Tuning an antibody against an ArsR family regulator

The target is a bacterial DNA-binding transcriptional regulator of the ArsR family.

Target sequence: MKSSLDAIFSALSDPTRRAILGRLAHGKATVAELADPFELSQPAISKHLKVLEQAGLIRSGREATSRPRELEPDALKKISDWIGDYRRFWDQSFDRLDGYLSKVQGYEDDKSGD

The site spans helices, strands and loops. It mixes nonpolar side chains (Ala19, Pro37, Phe38, Pro73, Leu76) with His26 and charged groups, including Arg23, Glu33, Asp36, Glu70 and Asp74. The binder is an antibody Fv, a pair of heavy and light variable domains.

Starting sequences: VH: QVQLQESGPGLVKPSETLSLTCTVSGFSVSDNPLHWVRQAPGKGLEWLGVIIKAALTLYNTPFTSRLTISVDTSKNQFSLKLSSVTAADTAVYYCARNNKDTGDHWGQGTLVTVSS VL: EIVLTQSPDFQSVTPKEKVTITCRASQSVKKLLHWYQQKPDQSPKLLIKHASQLVSGIPSRFSGSGSGTDFTLTINSLEAEDAATYYCQQILYMPITFGQGTKLEIK

The predicted pose of the binder on its target:
Amino acid sequence: MKSSLDAIFSALSDPTRRAILGRLAHGKATVAELADPFELSQPAISKHLKVLEQAGLIRSGREATSRPRELEPDALKKISDWIGDYRRFWDQSFDRLDGYLSKVQGYEDDKSGD
Amino acid sequence: QVQLQESGPGLVKPSETLSLTCTVSGFSVSDNPLHWVRQAPGKGLEWLGVIIKAALTLYNTPFTSRLTISVDTSKNQFSLKLSSVTAADTAVYYCARNNKDTGDHWGQGTLVTVSS
Amino acid sequence: EIVLTQSPDFQSVTPKEKVTITCRASQSVKKLLHWYQQKPDQSPKLLIKHASQLVSGIPSRFSGSGSGTDFTLTINSLEAEDAATYYCQQILYMPITFGQGTKLEIK
Repeated sequence: MKSSLDAIFSALSDPTRRAILGRLAHGKATVAELADPFELSQPAISKHLKVLEQAGLIRSGREATSRPRELEPDALKKISDWIGDYRRFWDQSFDRLDGYLSKVQGYEDDKSGD
Repeated sequence: QVQLQESGPGLVKPSETLSLTCTVSGFSVSDNPLHWVRQAPGKGLEWLGVIIKAALTLYNTPFTSRLTISVDTSKNQFSLKLSSVTAADTAVYYCARNNKDTGDHWGQGTLVTVSS
Repeated sequence: EIVLTQSPDFQSVTPKEKVTITCRASQSVKKLLHWYQQKPDQSPKLLIKHASQLVSGIPSRFSGSGSGTDFTLTINSLEAEDAATYYCQQILYMPITFGQGTKLEIK
């Protein structure tokens, strides 16, 4: 578990890999389909995808002659759960900060009831 | 054969919860990322959030405290709940699926009016 | 979040003319930008994906170009049925954002 979470955070430390995950949140894609829009060579995309796959953040599928990659929610759920533990620990602080930011920033929904 | 259709009440009172359901056919709600997008009358498109693999949700920043997207796999539906609504939440609400090869699929949209 | 600014907001155009709509992103979205067409009382329809890839079934008079921060949708010979509102959308960064829209009307 510790090495798996470490691998996930390491894979997410790269802004290109985070962007690739964001794109895969919209649907699966092959190396070829990702290369041009990301303005990277196919070998460069393939290296990023290998890191993401080894971290369990994506998986390879099979569709006829292609191997599209798709997001693997289980790995992201591990991060979400880990952050959620910290979120429960900080709940009182988050609730107070959210209320303060709403007043200071003048959110229209909050100001309408003056 | 892929279809999405929004359903729910067209009128919601201020401060209450707006609740919509998208019924999908031709694919499983677990197979593709599913989005909610809205459009206030005469205004542009606003992305609300996505649910991925019937498990992971991502919300647009202004909605993180008010918006819930959930799935009912047995009914092949996914839903939107938006709490504490105001007149600013009056909009046409769309559910949508991105198609990897041929474009996208959108529901027809349903107008929700927030009024006393 | 990534702000997409379209130009113009509105344009009244004559059929058969060339129409150009621009979309500028507040920071690079590479080529991860889509163009949608929305006719009155209809759902949005995807025209162009990944800046320049024409979606199957869309007339060839539509084209897209650009990368990074500056993008263009072109209608080479406007037809009356092209009267609609056009939106750009970026999908590189969360949250997904749309441009404010460009409304085309026929003179």

Numbering runs sequentially along each chain rather than following an antibody scheme. Binder residues are marked heavy or light, and all others belong to the target. Each mutant is built from and compared with the reference, the best design so far. All structures and binding changes here are computed, and none is confirmed by measurement.

1. Could light Y93L weaken the interaction with the target? Unlikely; it is predicted to strengthen it. The starting antibody cannot be placed reliably on the target, and the new CDR-L3 leucine has no consistent partner, so contacts do not explain the gain. This mutant becomes the reference.

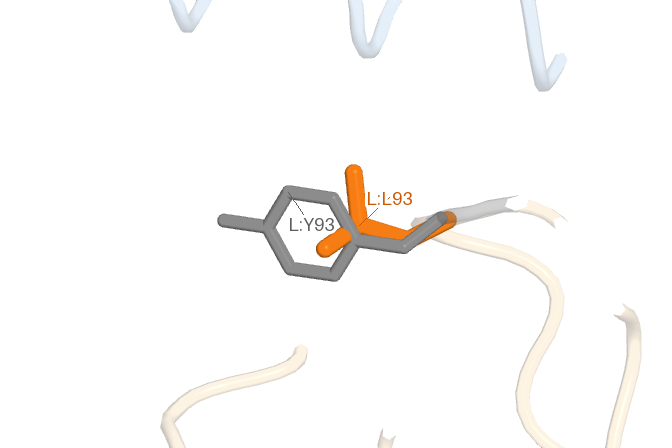
Light Y93L, with the old side chain gray and the new one orange; target residues, blue in close-ups, are too distant to appear here. These views use one predicted model apiece and draw its polar contacts as dashes; a bond that most other predictions lack is treated as absent in the text.

2. Do heavy K53W, light L32W and light L92V together reduce affinity? Yes, predicted affinity falls sharply. In the reference, heavy Lys53 in CDR-H2 forms a salt bridge with Glu70 and touches Pro73, despite the like charge of nearby Arg59. Light Leu32 in CDR-L1 lies against Arg23, Pro37 and Phe38, and light Leu92 in CDR-L3 against Ala19. The mutant has no dependable binding mode and is dropped. Lost charge pairing or tryptophan bulk may be responsible, but no mutation can be singled out.

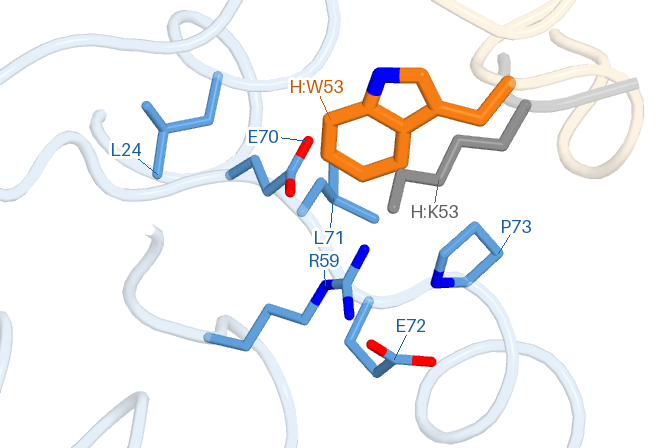
Heavy K53W laid onto the reference pose, near Arg59, Glu70 and Pro73.

3. Is binding tighter, looser or the same with heavy A55R? Tighter, by prediction. The CDR-H2 alanine makes no lasting contact, whereas the long, positive arginine reaches Asp74. That salt bridge probably explains the gain, and the mutation is kept.

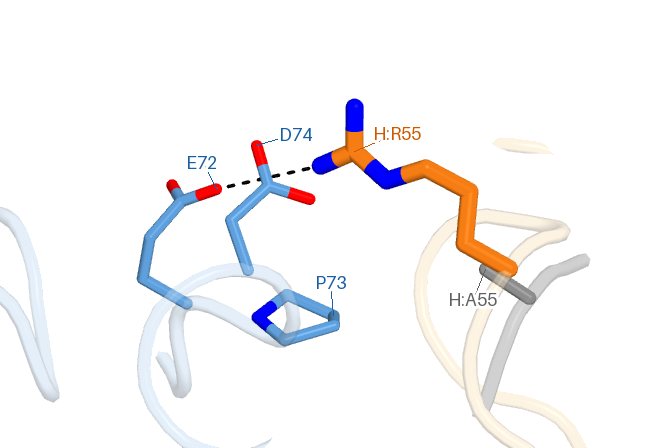
Heavy A55R beside Glu72, Pro73 and Asp74.

4. Would heavy P33V give a better binder? No, a worse one is expected. The CDR-H1 proline rests against Ala25, His26 and Gly27, while valine keeps only Ala25. The antibody also shifts, and heavy Lys100 stops packing against Glu33. A branched side chain may fit poorly beside His26. The reference stands.

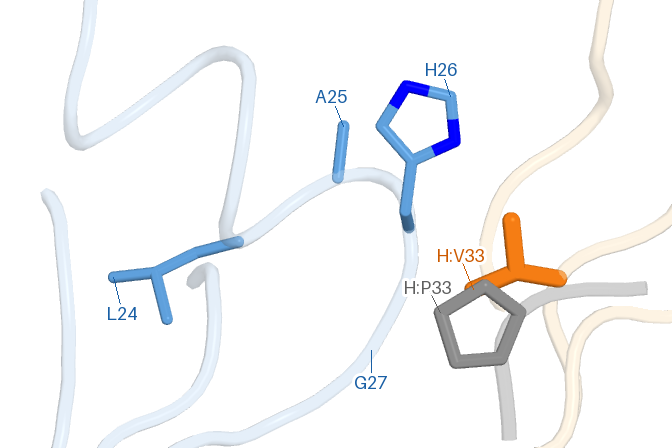
Heavy P33V with Leu24, Ala25, His26 and Gly27.

5. True or false: heavy G103F would favor binding? False; modelled binding is about the same. Neither residue at this CDR-H3 position holds a target contact. As the pose moves, heavy Asn98, Lys100 and Asp101 gain contacts with His26, Gly27 and Arg23 respectively, while heavy Pro33 and heavy Leu56 lose some packing. These changes may cancel, and the mutant is set aside.

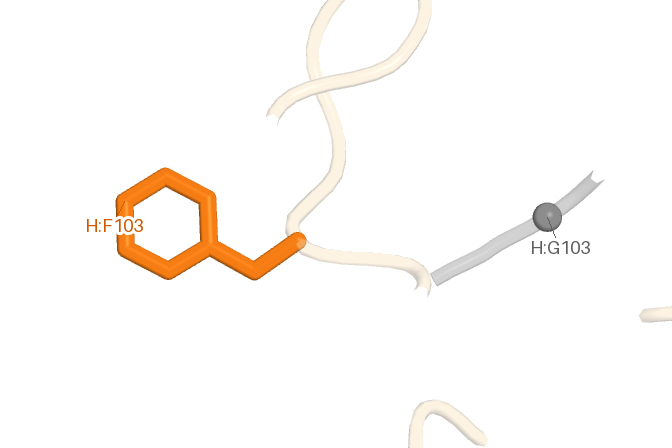
Heavy G103F, with the old binder laid onto the new pose and no target residue near enough to draw.

6. Is heavy L56N a gain, a loss or a wash? A predicted loss. This CDR-H2 leucine covers Pro73 and Leu76. Asparagine keeps Pro73 and hydrogen-bonds to Asp74 but gives up Leu76, and heavy Lys53 slips off Pro73. Nonpolar coverage seems worth more here than the hydrogen bond, so the reference stays.

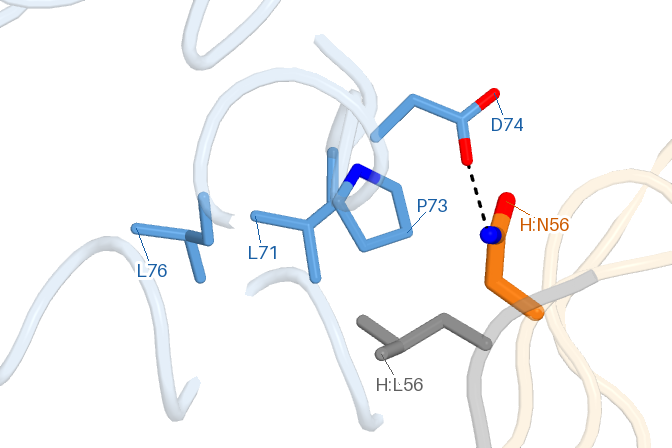
Heavy L56N among Leu71, Pro73, Asp74 and Leu76.

7. Could light I96V weaken the interaction? Unlikely; it is computed to strengthen it. Isoleucine in CDR-L3 presses against His26, which the smaller valine only grazes. Trimming a methyl group may relieve crowding, although the contacts alone do not show that. The valine is carried forward.

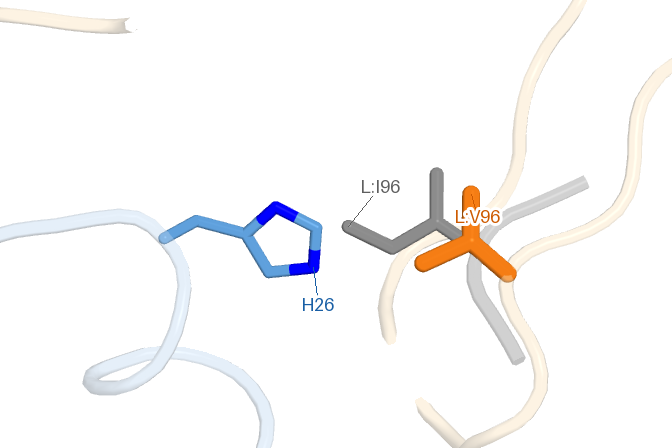
Light I96V next to His26.

8. Does light I91V reduce affinity? Yes, predicted affinity decreases. Both side chains meet His26 from CDR-L3, so no lost partner accounts for the result. Isoleucine may simply fill this space more completely, and it stays.

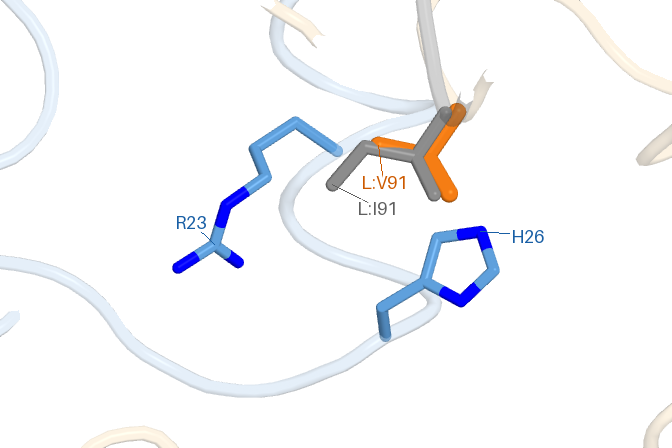
Light I91V with Arg23 and His26.

9. What is the verdict on light K31I: tighter, looser or the same? Looser, as modelled. The CDR-L1 lysine forms a salt bridge with Asp36, shares a backbone hydrogen bond with Pro37, and lies along both residues and Glu39. Isoleucine retains only packing with Pro37. This acidic stretch appears to need a positive partner, and new heavy-chain contacts with His26 and Arg23 do not compensate. Lysine remains.

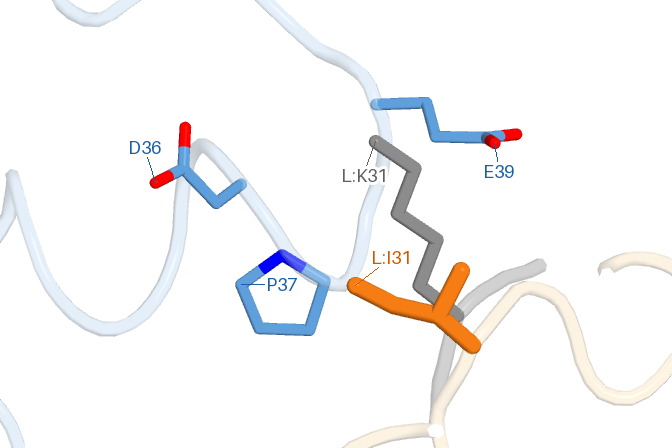
Light K31I alongside Asp36, Pro37 and Glu39.

10. Would heavy K100T make a better binder? No, an equivalent one is expected. The CDR-H3 lysine touches Lys28 and pairs with Glu33, whereas threonine hydrogen-bonds to Arg23. One polar interaction plausibly stands in for another. The reference is unchanged.

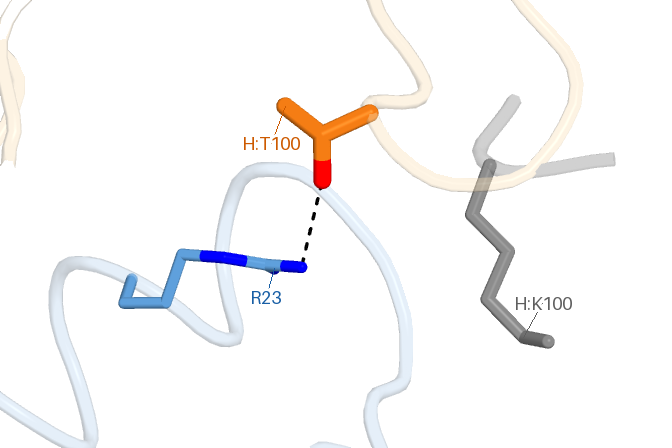
Heavy K100T near Arg23, with the old binder laid onto the new pose.

11. True or false: light K30L would favor binding? False; predicted binding hardly changes. Both residues lean on Phe38 from CDR-L1, suggesting that the hydrocarbon part of lysine serves the ring as well as leucine does. The mutation is not kept.

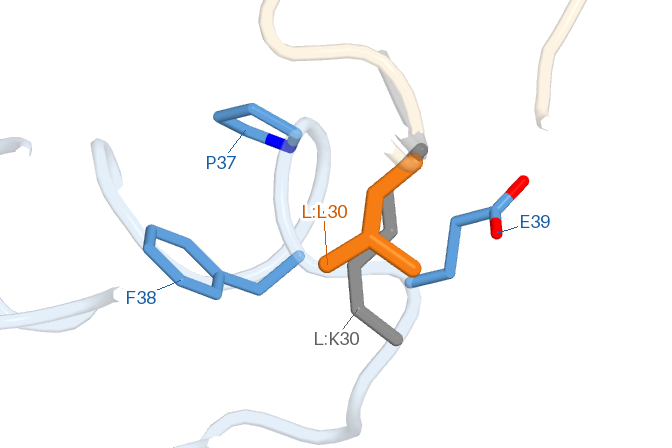
Light K30L with Pro37, Phe38 and Glu39.

12. Are heavy P33A, L56I and G103F together a gain, a loss or a wash? A computed gain. Heavy Ala33 keeps only His26 of the proline's partners, heavy Ile56 still covers Pro73 and Leu76, and heavy Phe103 brushes His26. Elsewhere, heavy Lys53 gains a hydrogen bond to the Leu71 backbone and CDR-H3 adds packing against His26 and Arg23, though some packing with Ala25 and Asp36 goes. Heavy G103F alone is neutral in an earlier background, so the credit stays with the group. All three enter the reference.

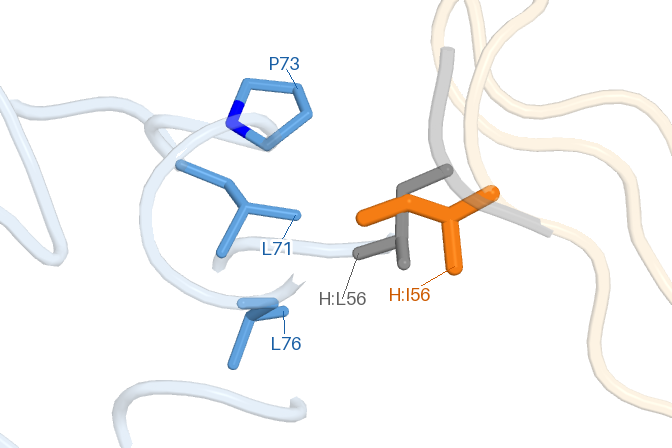
Heavy L56I beside Leu71, Pro73 and Leu76.

13. Could light L93Y weaken the interaction? Yes, it is predicted to weaken it greatly. In this reference the leucine sits against Ala19, which the restored tyrosine scarcely reaches, and heavy Lys53 loses its contact with Pro73. Together with the first mutant, this suggests that the larger, more polar ring fits poorly, though the contact changes are modest for such a drop. Leucine stays.

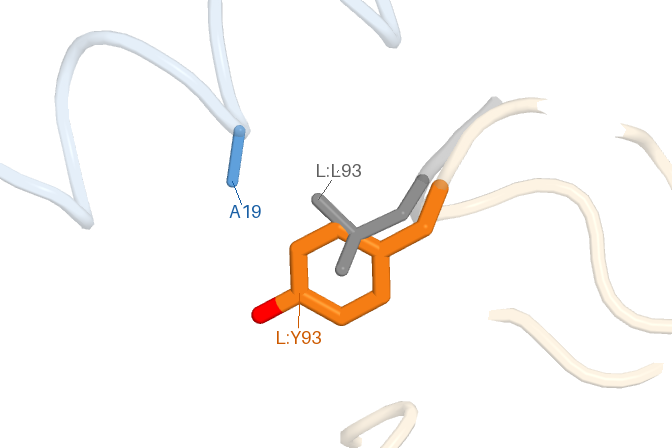
Light L93Y next to Ala19.

14. Does heavy N98T reduce affinity? No, modelled affinity seems steady. Both CDR-H3 residues nestle against His26 and hydrogen-bond to it, threonine by way of the histidine's backbone. A new bond from the heavy Lys100 backbone to Arg23 may offset lost packing between light Ile91 and His26. The reference holds.

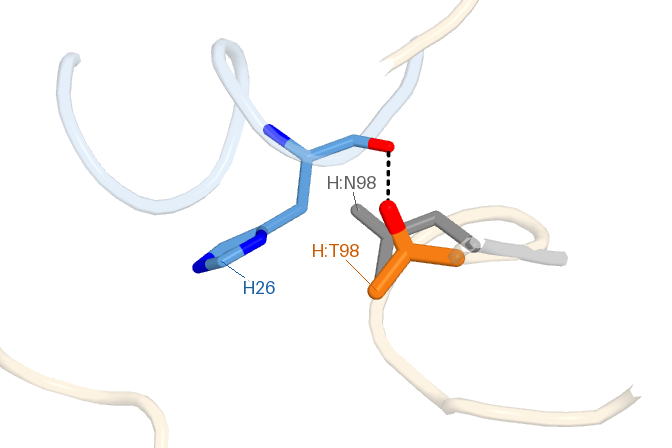
Heavy N98T with His26.

15. Is binding tighter, looser or the same with heavy I52A, heavy D101Y and light K30I? Far looser, by prediction. In the reference, heavy Ile52 in CDR-H2 skims Ala25 and Leu71, heavy Asp101 in CDR-H3 forms a salt bridge with Arg23, and light Lys30 meets Phe38. The mutant cannot be positioned with confidence and is dropped. Losing the salt bridge is a plausible cause, but the three effects cannot be separated.

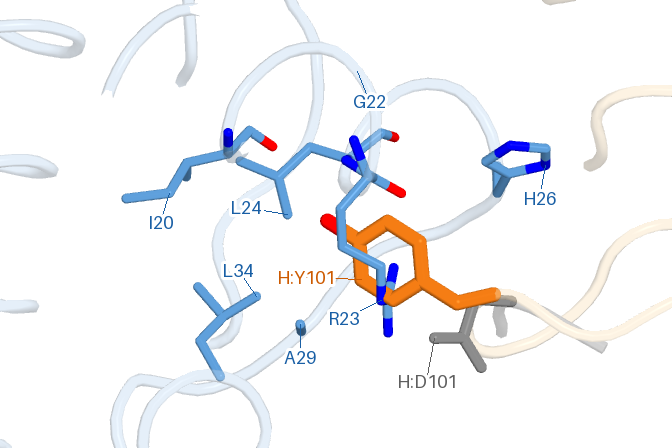
Heavy D101Y laid onto the reference pose, with nearby residues including Gly22, Arg23 and His26.

The best design is mutant 12, which carries heavy P33A, A55R, L56I and G103F with light Y93L and I96V. It is predicted to bind far better than the start, with moderate confidence in the modelled interface.

Final sequences: VH: QVQLQESGPGLVKPSETLSLTCTVSGFSVSDNALHWVRQAPGKGLEWLGVIIKARITLYNTPFTSRLTISVDTSKNQFSLKLSSVTAADTAVYYCARNNKDTFDHWGQGTLVTVSS VL: EIVLTQSPDFQSVTPKEKVTITCRASQSVKKLLHWYQQKPDQSPKLLIKHASQLVSGIPSRFSGSGSGTDFTLTINSLEAEDAATYYCQQILLMPVTFGQGTKLEIK

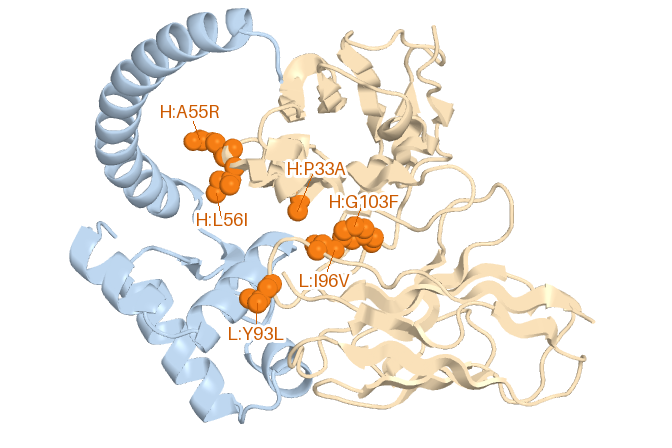
The final complex, with the target pale blue, the binder pale orange and side chains that differ from the start as orange spheres.

So what does this target want? The predictions favor complementary charges, most directly heavy Arg55 facing Asp74 and light Lys31 facing Asp36. Heavy Lys53 with Glu70 and heavy Asp101 with Arg23 also look worth keeping, although they are changed only in combinations. Heavy Lys100 pairs with Glu33 but can give way to threonine.

On the nonpolar patches, the predictions favor aliphatic side chains: leucine or isoleucine at heavy 56 for Pro73 and Leu76, and leucines at light 32, 92 and 93 for Pro37, Phe38 and Ala19. Light 30 accepts lysine or leucine. Around His26, size seems to matter, with isoleucine preferred at light 91, valine at light 96, and a small polar residue tolerated at heavy 98. Alanine at heavy 33 does well as part of a combination.

The predictions argue against tyrosine at light 93, valine at heavy 33, asparagine at heavy 56 and isoleucine at light 31, and they suggest caution in trading salt bridges for bulky aromatic rings.